The target is a bacterial L,D-transpeptidase.

Target sequence: MGFLKDVIDKSYSKRVLFVNKKDQRLRLISQGKVYGEFYVTTARSGQTTISCDCKVGGKFRNIVLRGISRSYAKPVSYWIETTKYSYLFGVHDASWRKNFGTHRFLEDGSLGCINMHLKDIITVYNFVSPGDWFIIR

Starting minibinder sequence: QTLLQAMRNLAKHMDPELREKVEKVLDEFAEKHGEKLSDKQEKELVREIKKVFREMGYDARMPQ

The two are predicted to dock like this:
Amino acid sequence: MGFLKDVIDKSYSKRVLFVNKKDQRLRLISQGKVYGEFYVTTARSGQTTISCDCKVGGKFRNIVLRGISRSYAKPVSYWIETTKYSYLFGVHDASWRKNFGTHRFLEDGSLGCINMHLKDIITVYNFVSPGDWFIIR
Amino acid sequence: QTLLQAMRNLAKHMDPELREKVEKVLDEFAEKHGEKLSDKQEKELVREIKKVFREMGYDARMPQ
């Protein structure tokens, strides 16, 4: 998979967390090199994972996702958000999901967030800091 | 897609009372600013949605 030139260029100023919805991968990039490549699942048909050229905002551990219904509560171990869409959308682990990184995401994907396997988001969380690039394409 | 459309799509999964208030905010922003919001307007929208969730006793960190 080739990278967009502008994403590679950004990696020379700060670390980049790059999500590519077309191939369902999250890549960690710094100084023109890829340090990690991970499967993700983004929004299903009828829902949207918003594209943006953003910055990493808040990083949080052990939160409960409660935003849709009073009966809905999903504990997650890691949460990473952009400065622009904080509070609403982020990257998180998803213990309820067996498979990541497939084209079946259009059928069974998220409602907007970027889901990752727990083992992978640990690496991502430890790699990025607030102010790093967070690019969603 | 725009933030407004993304939020409309998400609102379809909300409890009816939350959906009603969220959709009202979205409609007001669309009327004032059009469908494509500036970065500043998107941040304002996020703050207003957060306020609705807090006032109604929801946590806005969305499940997906």
């Amino acid at each position: 998979m080739g990278f967009l030139k502008d994403v590679i260029d950004k990696s020379y100023s700060k670390r980049v967390l790059f999500v590519n919805k077309k191939d369902q991968r999250l890549r960690l990039i710094s100084q023109g090199k890829v340090y990690g490549e991970f499967y993700v699942t983004t929004a299903r048909s009828g829902q949207t994972t918003i594209s943006c050229d953003c910055k990493v905002g808040g990083k949080f551990r052990n939160i409960v996702l409660r935003g849709i219904s009073r009966s809905y509560a999903k504990p997650v171990s890691y949460w990473i958000e952009t400065t622009k869409y904080s509070y609403l959308f982020g990257v998180h682990d998803a213990s309820w999901r067996k498979n990541f990184g497939t084209h079946r995401f259009l059928e069974d994907g998220s409602l907007g967030c970027i889901n990752m396997h727990l083992k992978d988001i640990i690496t991502v969380y430890n790699f990025v800091s607030p102010g790093d690039w967070f690019i969603i394409r | 897609q725009t933030l407004l459309q993304a939020m409309r799509n998400l609102a379809k999964h909300m409890d009816p009372e939350l959906r009603e208030k969220v959709e009202k905010v979205l409609d007001e922003f669309a009327e004032k600013h059009g469908e494509k919001l500036s970065d500043k307007q998107e941040k304002e929208l996020v703050r207003e949605i957060k306020k609705v969730f807090r006032e109604m006793g929801y946590d806005a960190r969305m499940p997906q």

All structures and binding effects described here are computed predictions, not measurements.

The first step applies A6G+R54F+D59S+P63A, and against the starting design this variant is predicted to lose on affinity. In the binder's first helix, Ala6 rests against the target's Thr48 and Ile50, whereas glycine, lacking a side chain, only grazes Thr48. In the binder's tail, Ala63 keeps proline's contact with target Tyr72 but trades Gly67 and Ile68 for Leu65. Ser59 meets target Arg66 as aspartate did, and position 54 has no lasting contact either way. Thinner packing may explain the loss, and the starting sequence remains the working design.

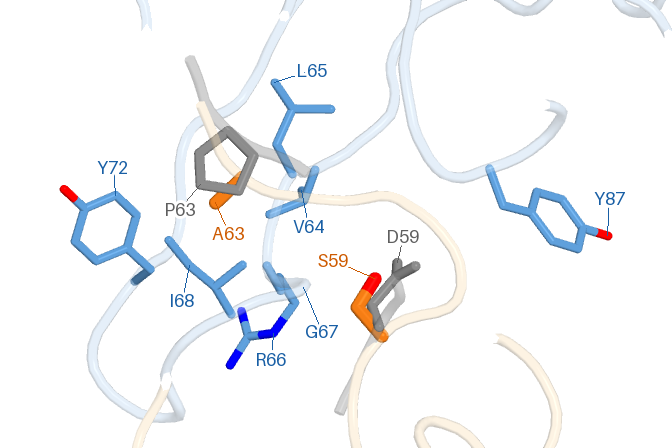
P63A and D59S near target Leu65, Arg66, Gly67, Ile68 and Tyr72, with old side chains gray, new ones orange and target residues blue. Only one of the repeated predictions is pictured each time, with dashes for its possible hydrogen bonds; the text counts only contacts that most of the models share.

If L3F+N9I+P63A goes ahead, the working design is expected to remain the better binder. Phe3 adds target Leu88 to the Ile50 and Tyr85 that leucine already reaches. Ile9, however, gives up asparagine's hydrogen bonds with target Gly46 and Gln47, and Ala63 now touches only target Tyr72. The extra hydrophobic contact apparently cannot make up for these losses.

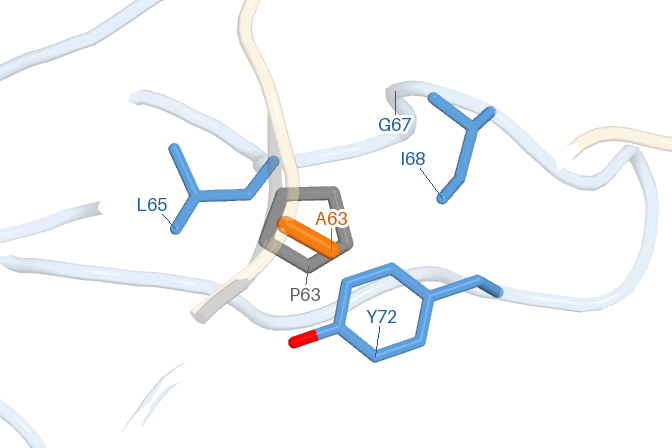
P63A beside target Leu65, Gly67, Ile68 and Tyr72.

After L10K+P63G+Q64D, predicted affinity for the target improves. At the binder's C-terminus, Gln64 bonds to target His92 and Asn115 through its backbone. Asp64 uses its side chain for those hydrogen bonds, while its backbone bonds to target Tyr72 and the main chain of Leu111, Gly112 and Cys113. Gly63 exchanges proline's packing for a backbone hydrogen bond with target Arg66, and its flexibility may let the tail settle into this arrangement. In the first helix, Lys10 keeps leucine's contact with target Leu111 and adds hydrogen bonds to Gln47 and the Leu88 backbone. The credit cannot be divided, and all three replacements enter the working design.

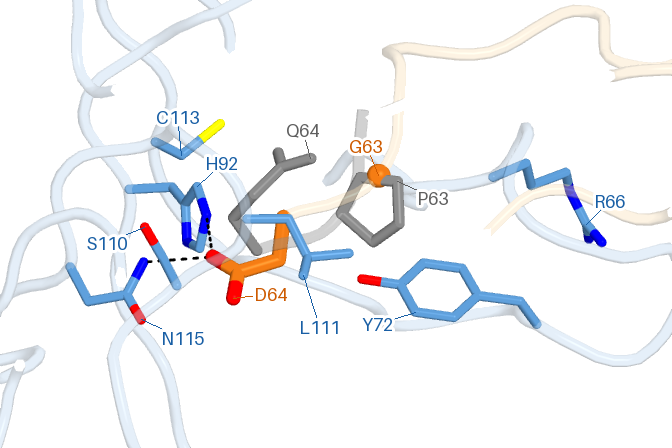
Q64D and P63G among target Arg66, Tyr72, His92, Leu111, Cys113 and Asn115.

The next step, K10L+G63F, amounts to a predicted setback. Restoring Leu10 removes the hydrogen bonds with target Gln47 and Leu88. Phe63 lies against target Ile68 and Leu88 but forfeits glycine's backbone bond to Arg66, which suggests that backbone fit matters more here than added bulk. Lys10 and Gly63 stay.

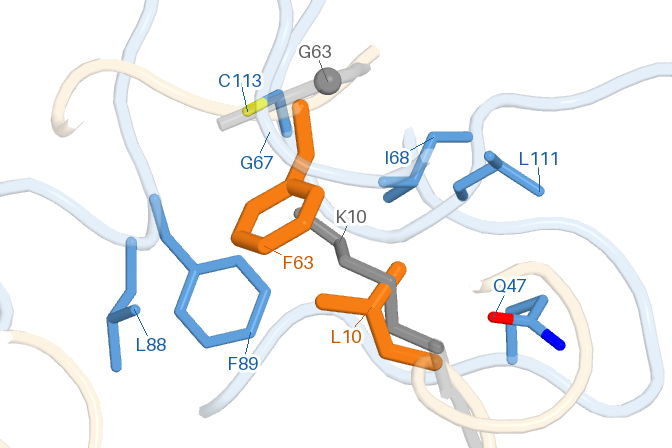
G63F and K10L with target Gln47, Ile68, Leu88, Phe89 and Leu111.

Following N9R+H13L+D15E+E35S, the complex is predicted to be more stable. Leu13, in the first helix, swaps histidine's hydrogen bond to target Gln47 for packing against it and stays beside Leu111, a suitable nonpolar partner. In the next loop, Glu15 keeps the backbone bond to target Ile68 and lies against Arg70, whose positive charge may suit the longer acid. Arg9 has the same partners as asparagine, and position 35 makes no persistent contact. The gain comes despite Lys10 losing its bond to target Leu88, and the contacts single out no cause. All four replacements are carried forward.

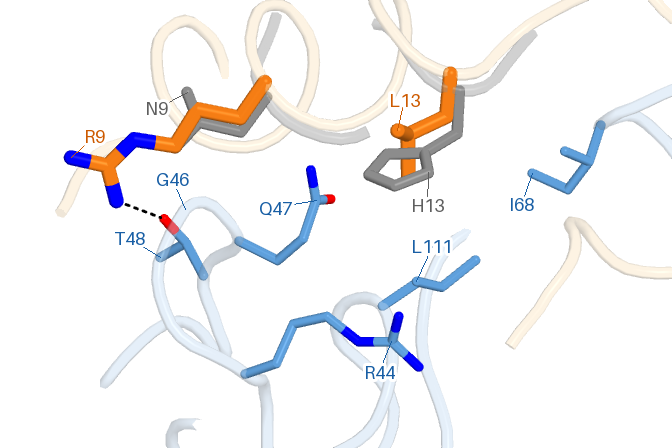
N9R and H13L near target Gly46, Gln47, Thr48 and Leu111.

Against this working design, E17D+E42L is expected to lose on binding. Asp17 preserves the second helix's salt bridge with target Arg70. In the third helix, Glu42 forms a salt bridge with target Lys84 and a hydrogen bond with Tyr85; leucine touches both residues but can make neither bond. That lost polar pairing is the likelier cause.

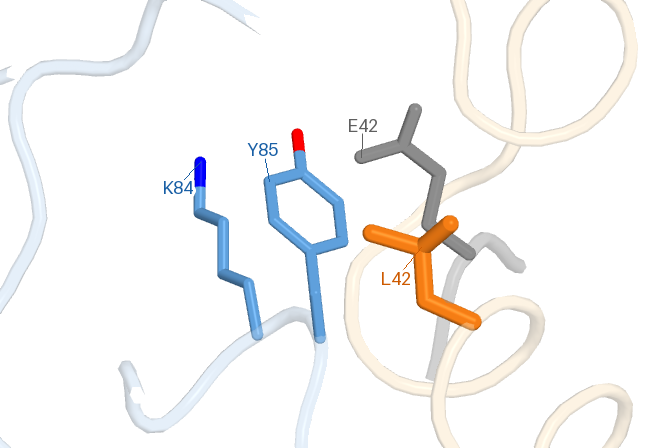
E42L beside target Lys84 and Tyr85.

The L3I+M62Q+D64R variant loses to the working design on computed affinity. Ile3 keeps leucine's partners, and Gln62, in the binder's short strand, retains the backbone bond to target Tyr87 while adding a bond to Gly67. Arg64 lacks aspartate's side-chain bonds to target His92 and Asn115, and neighboring Gly63 lets go of target Arg66. A long, positive side chain seems poorly suited to a site that accommodates a short acid.

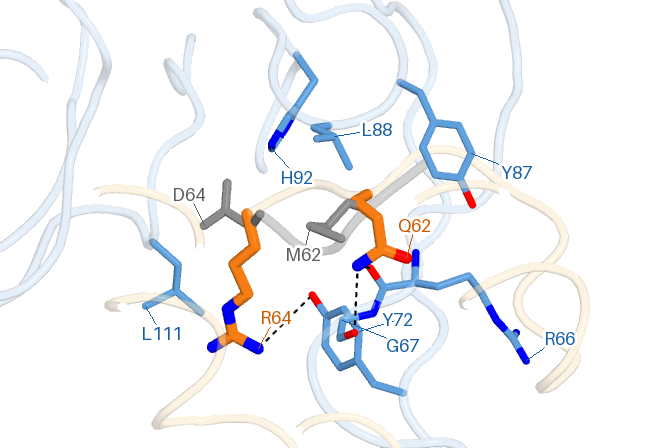
D64R and M62Q with target Gly67, Tyr72, Tyr87, His92 and Leu111.

If M7Y+R54V is adopted, the prediction leaves the working design as much the better binder. Met7 lies against target Leu88 and Phe89, while tyrosine reaches only Leu88. The binder's Val46 and Ile49 also lose their hold on target Leu88, so the rigid ring may disrupt a hydrophobic cluster that flexible methionine fits. Position 54 has no stable target contact, though an effect of valine on the third helix cannot be excluded.

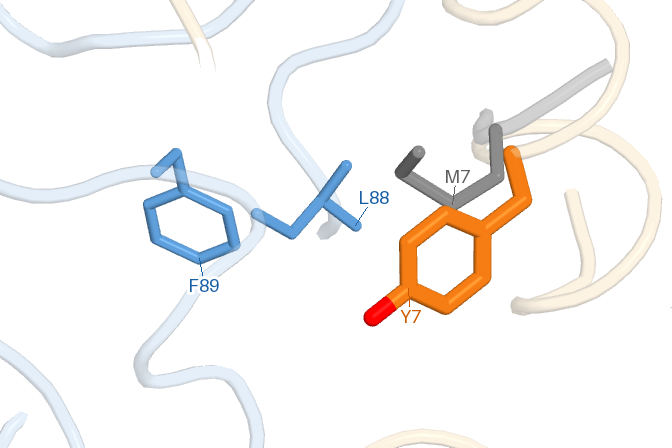
M7Y next to target Leu88 and Phe89.

Modelled affinity after Y58P+A60S is improved. Tyr58, in the loop before the binder's strand, touches target Arg66 and Gly67, but proline has no lasting partner. Ser60 meets Arg66 just as alanine did. Elsewhere, binder Met56 gains target Arg66 and binder Val46 gains target Tyr85, while Glu17 loses its salt bridge. These contacts do not clearly explain the gain; proline may help by restricting the loop's shape. Both replacements join the working design.

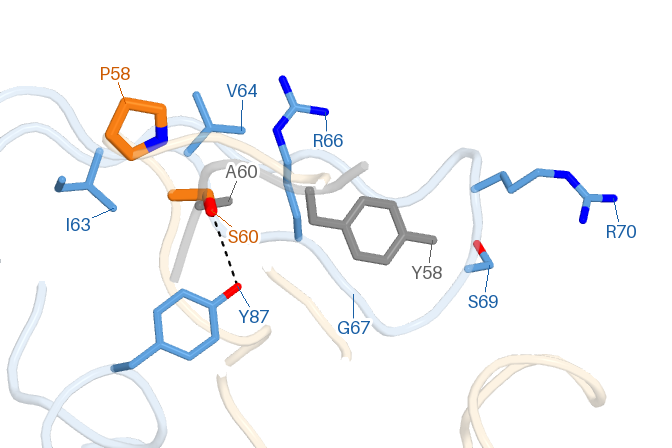
A60S and Y58P near target Val64, Arg66, Gly67 and Tyr87.

For K10F+M14K+F53M+M62I, the prediction is a large setback. Lys10 rests on target Leu111, whereas phenylalanine only brushes it and Leu88. Met53 trades target Gly67 for Arg66, and Ile62 keeps the backbone bond to target Tyr87 but no longer lies against that residue. Lys14 engages the target's Gly67 to Ser69 loop more closely than methionine, yet binder Glu15 loses its hydrogen bonds to the Ile68 and Arg70 backbone. The new loop contacts may displace more useful ones.

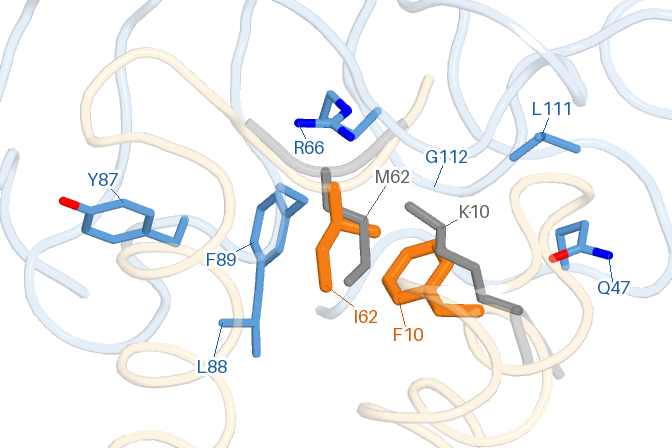
M62I and K10F with target Tyr87, Leu88, Phe89 and Leu111.

Following K10M+R61Q+D64N, the modelled complex is far less stable. Met10 adds contacts with target Ile68 and Phe89, but the strand and tail both give ground. Gln61 loses arginine's salt bridge with target Glu81, its contact with Phe60 and its backbone bond to Val64. Asn64, although nearly the shape of aspartate, no longer bonds to target His92, Asn115 or Cys113. Charge probably matters at one or both positions.

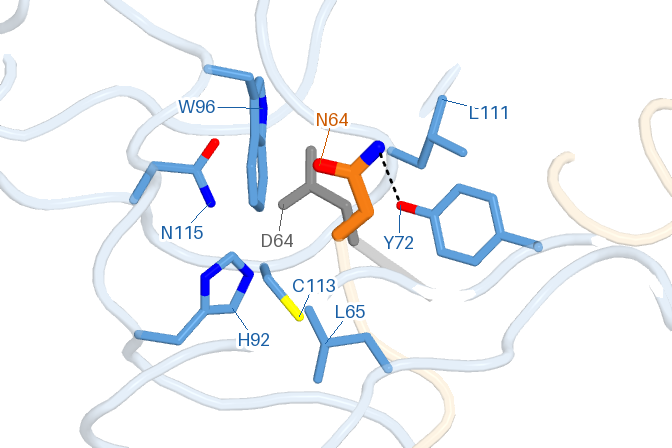
D64N among target Tyr72, His92, Trp96, Leu111, Cys113 and Asn115.

Against the working design, K10M+M62Q+G63L is expected to lose heavily on binding. Met10 again reaches target Phe89, but neither Gln62 nor Leu63 stays in contact with the target, so the backbone bonds to Tyr87 and Arg66 disappear. Gln62 kept its contacts earlier, when glycine followed it, which points toward Leu63. As with phenylalanine, a side chain here may prevent the backbone conformation that glycine allows.

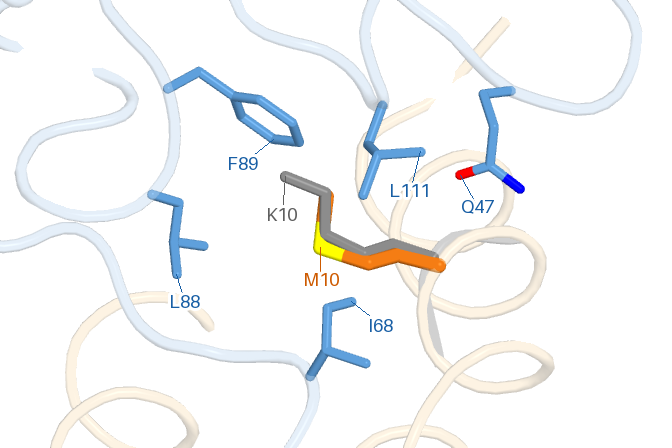
K10M near target Gln47, Ile68, Leu88, Phe89 and Leu111.

The T2I+D59W+D64H variant falls far behind on predicted affinity. Ile2 makes firmer contact with target Ile50 than threonine does, and Trp59 retains the backbone bond to target Val64. His64 sits against target Tyr72, Trp96 and Leu111 but lacks the hydrogen bonds to His92, Asn115, Tyr72 and Gly112. Ring packing appears to be a poor substitute for that polar network.

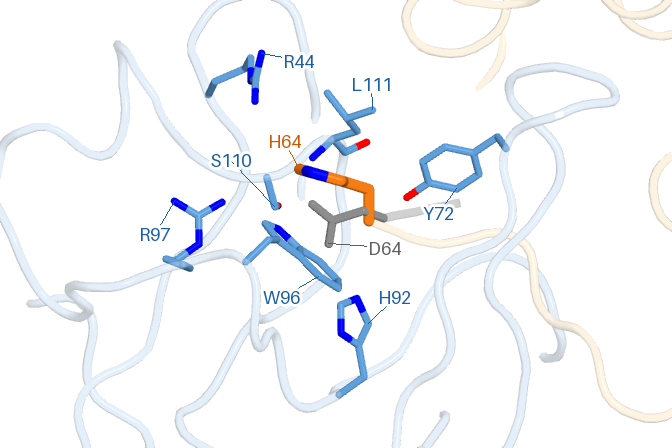
D64H with target Tyr72, His92, Trp96, Ser110 and Leu111.

If L3A+D39E+R61Y+D64S goes ahead, the working design is predicted to remain far the stronger binder. Ala3 hardly reaches target Ile50 and Tyr85, and Glu39 touches target Lys84 without aspartate's salt bridge. Tyr61 preserves arginine's packing and backbone bonds but has no charge to pair with target Glu81. Ser64 bonds to target Tyr72, His92 and Leu111 but loses Asn115, Gly112 and Cys113. With several regions losing contacts together, no one replacement can take the blame.

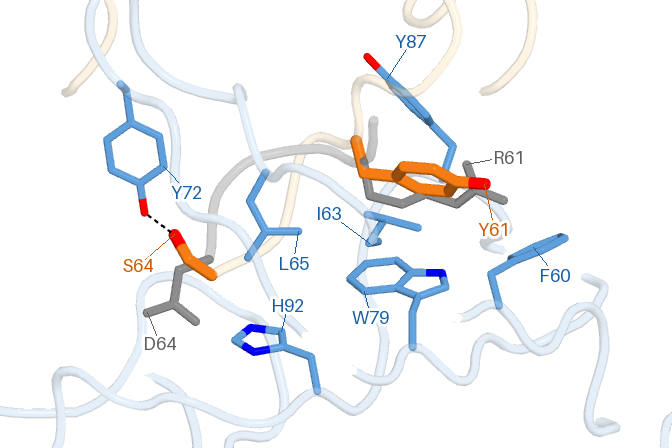
D64S and R61Y beside target Phe60, Ile63, Tyr72, Trp79, Tyr87 and His92.

Computed affinity after A6L+R9Y+M14Y+R61F is sharply reduced. Leu6 keeps alanine's partners, and Tyr14 settles against target Gly67 and Ile68. Tyr9 loses arginine's hydrogen bond to target Thr48 and its packing with Gly46 and Gln47, while binder Glu42 parts from target Tyr85. Phe61, like tyrosine, retains everything except the salt bridge to target Glu81, again suggesting that covering this largely aromatic patch is not enough.

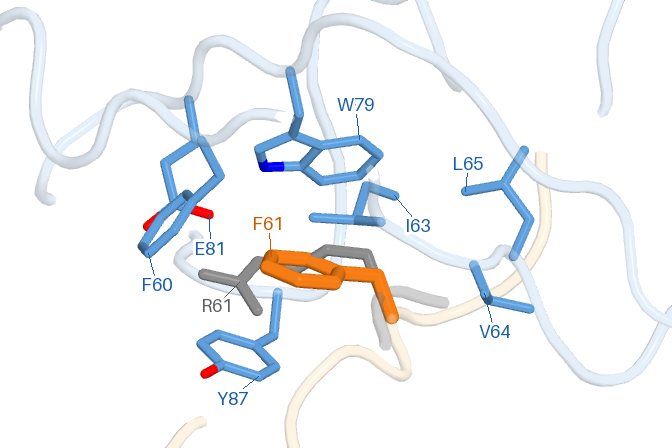
R61F among target Phe60, Ile63, Trp79, Glu81 and Tyr87.

The step L13H+D64Q comes out as a predicted setback. His13 recovers its hydrogen bond to target Gln47 and still touches Leu111, although binder Arg9 loses its bond to target Thr48. Gln64 keeps the backbone bonds to target Leu111, Gly112 and Cys113, but its side chain bonds to Lys74 instead of His92 and Asn115. The longer, neutral amide seems unable to stand in for aspartate.

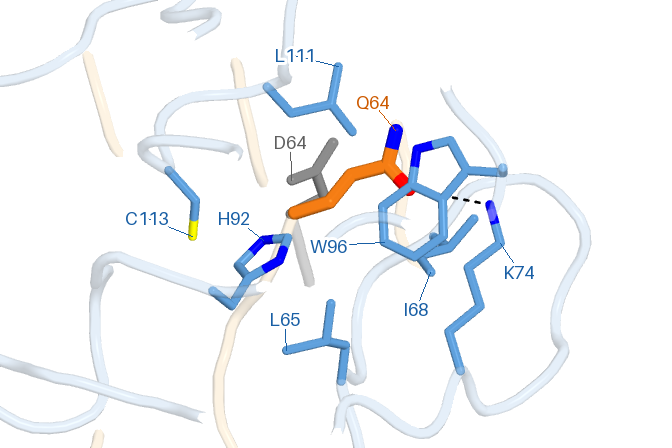
D64Q near target Lys74, His92, Trp96, Leu111 and Cys113.

Following E15D+F53Y, the complex is expected to be less stable. In the working design, Glu15 has both a salt bridge with target Arg70 and a hydrogen bond to its backbone. The shorter aspartate loses both, and binder Lys21 ends up near that arginine, where like charges may repel. Tyr53 stays against target Tyr87 and gains a hydrogen bond to the Gly67 backbone, apparently without offsetting the losses.

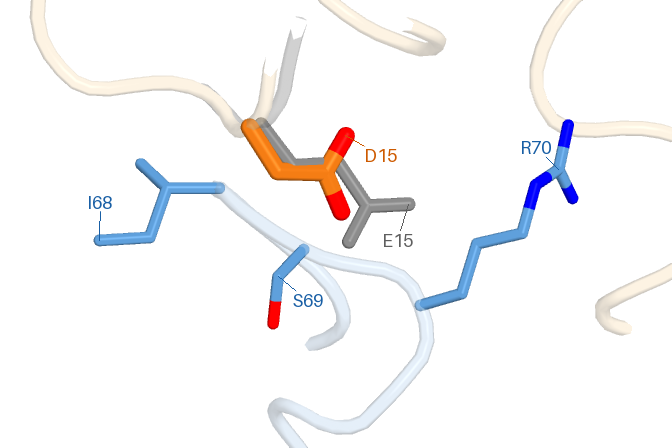
E15D beside target Ile68, Ser69 and Arg70.

Against the working design, A6S+M14L+F53K is predicted to lose on binding by a wide margin. Ser6 still meets target Thr48 and Ile50, and Leu14 touches target Gly67. Lys53 keeps target Tyr87 but loses Gly67, and in the first helix Arg9 and Lys10 lose their packing against the target. The direct changes look modest for so large an effect, though polar groups at formerly nonpolar positions may unsettle how the helices sit.

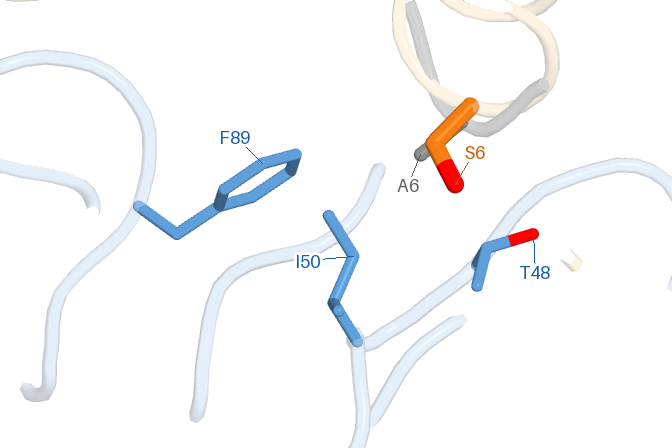
A6S with target Thr48, Ile50 and Phe89.

The best design overall carries L10K+P63G+Q64D, N9R+H13L+D15E+E35S and Y58P+A60S, and is predicted to bind far better than the starting sequence.

Final sequence: QTLLQAMRRKAKLMEPELREKVEKVLDEFAEKHGSKLSDKQEKELVREIKKVFREMGPDSRMGD

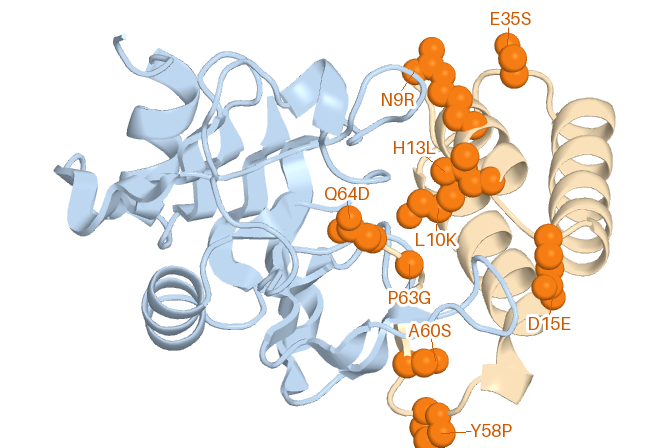
The whole final complex, with the target pale blue, the binder pale orange and side chains that differ from the start as orange spheres.

Because every step combines replacements, preferences at single positions are inferences. The predictions most consistently favor a closely fitted binder strand and tail. Position 64 suits aspartate, whose side chain bonds to target His92 and Asn115 while its backbone engages Leu111 through Cys113. Position 63 suits glycine, and Met62 pairs its backbone with target Tyr87. Position 61 suits arginine, which both lies against the target's aromatic residues and pairs with Glu81.

Along the binder's helices, the favored design places nonpolar Leu3, Ala6, Met7, Leu13, Val46, Ile49 and Phe53 against a target surface that includes Ile50, Tyr85, Tyr87, Leu88, Phe89 and Leu111. It keeps long, flexible side chains at Arg9 and Lys10. Acids meet the target's positive charges, with Glu15 reaching Arg70 and both Asp39 and Glu42 reaching Lys84.

The predictions disfavor bulky residues at binder position 63, neutral or positive ones at 64, and uncharged ones at 61 or 42. They also argue against rings at 7 or 10, lysine at 53 and a shorter acid at 15. Above all, they favor preserving backbone hydrogen bonds and matched charges over trading them for extra hydrophobic contact.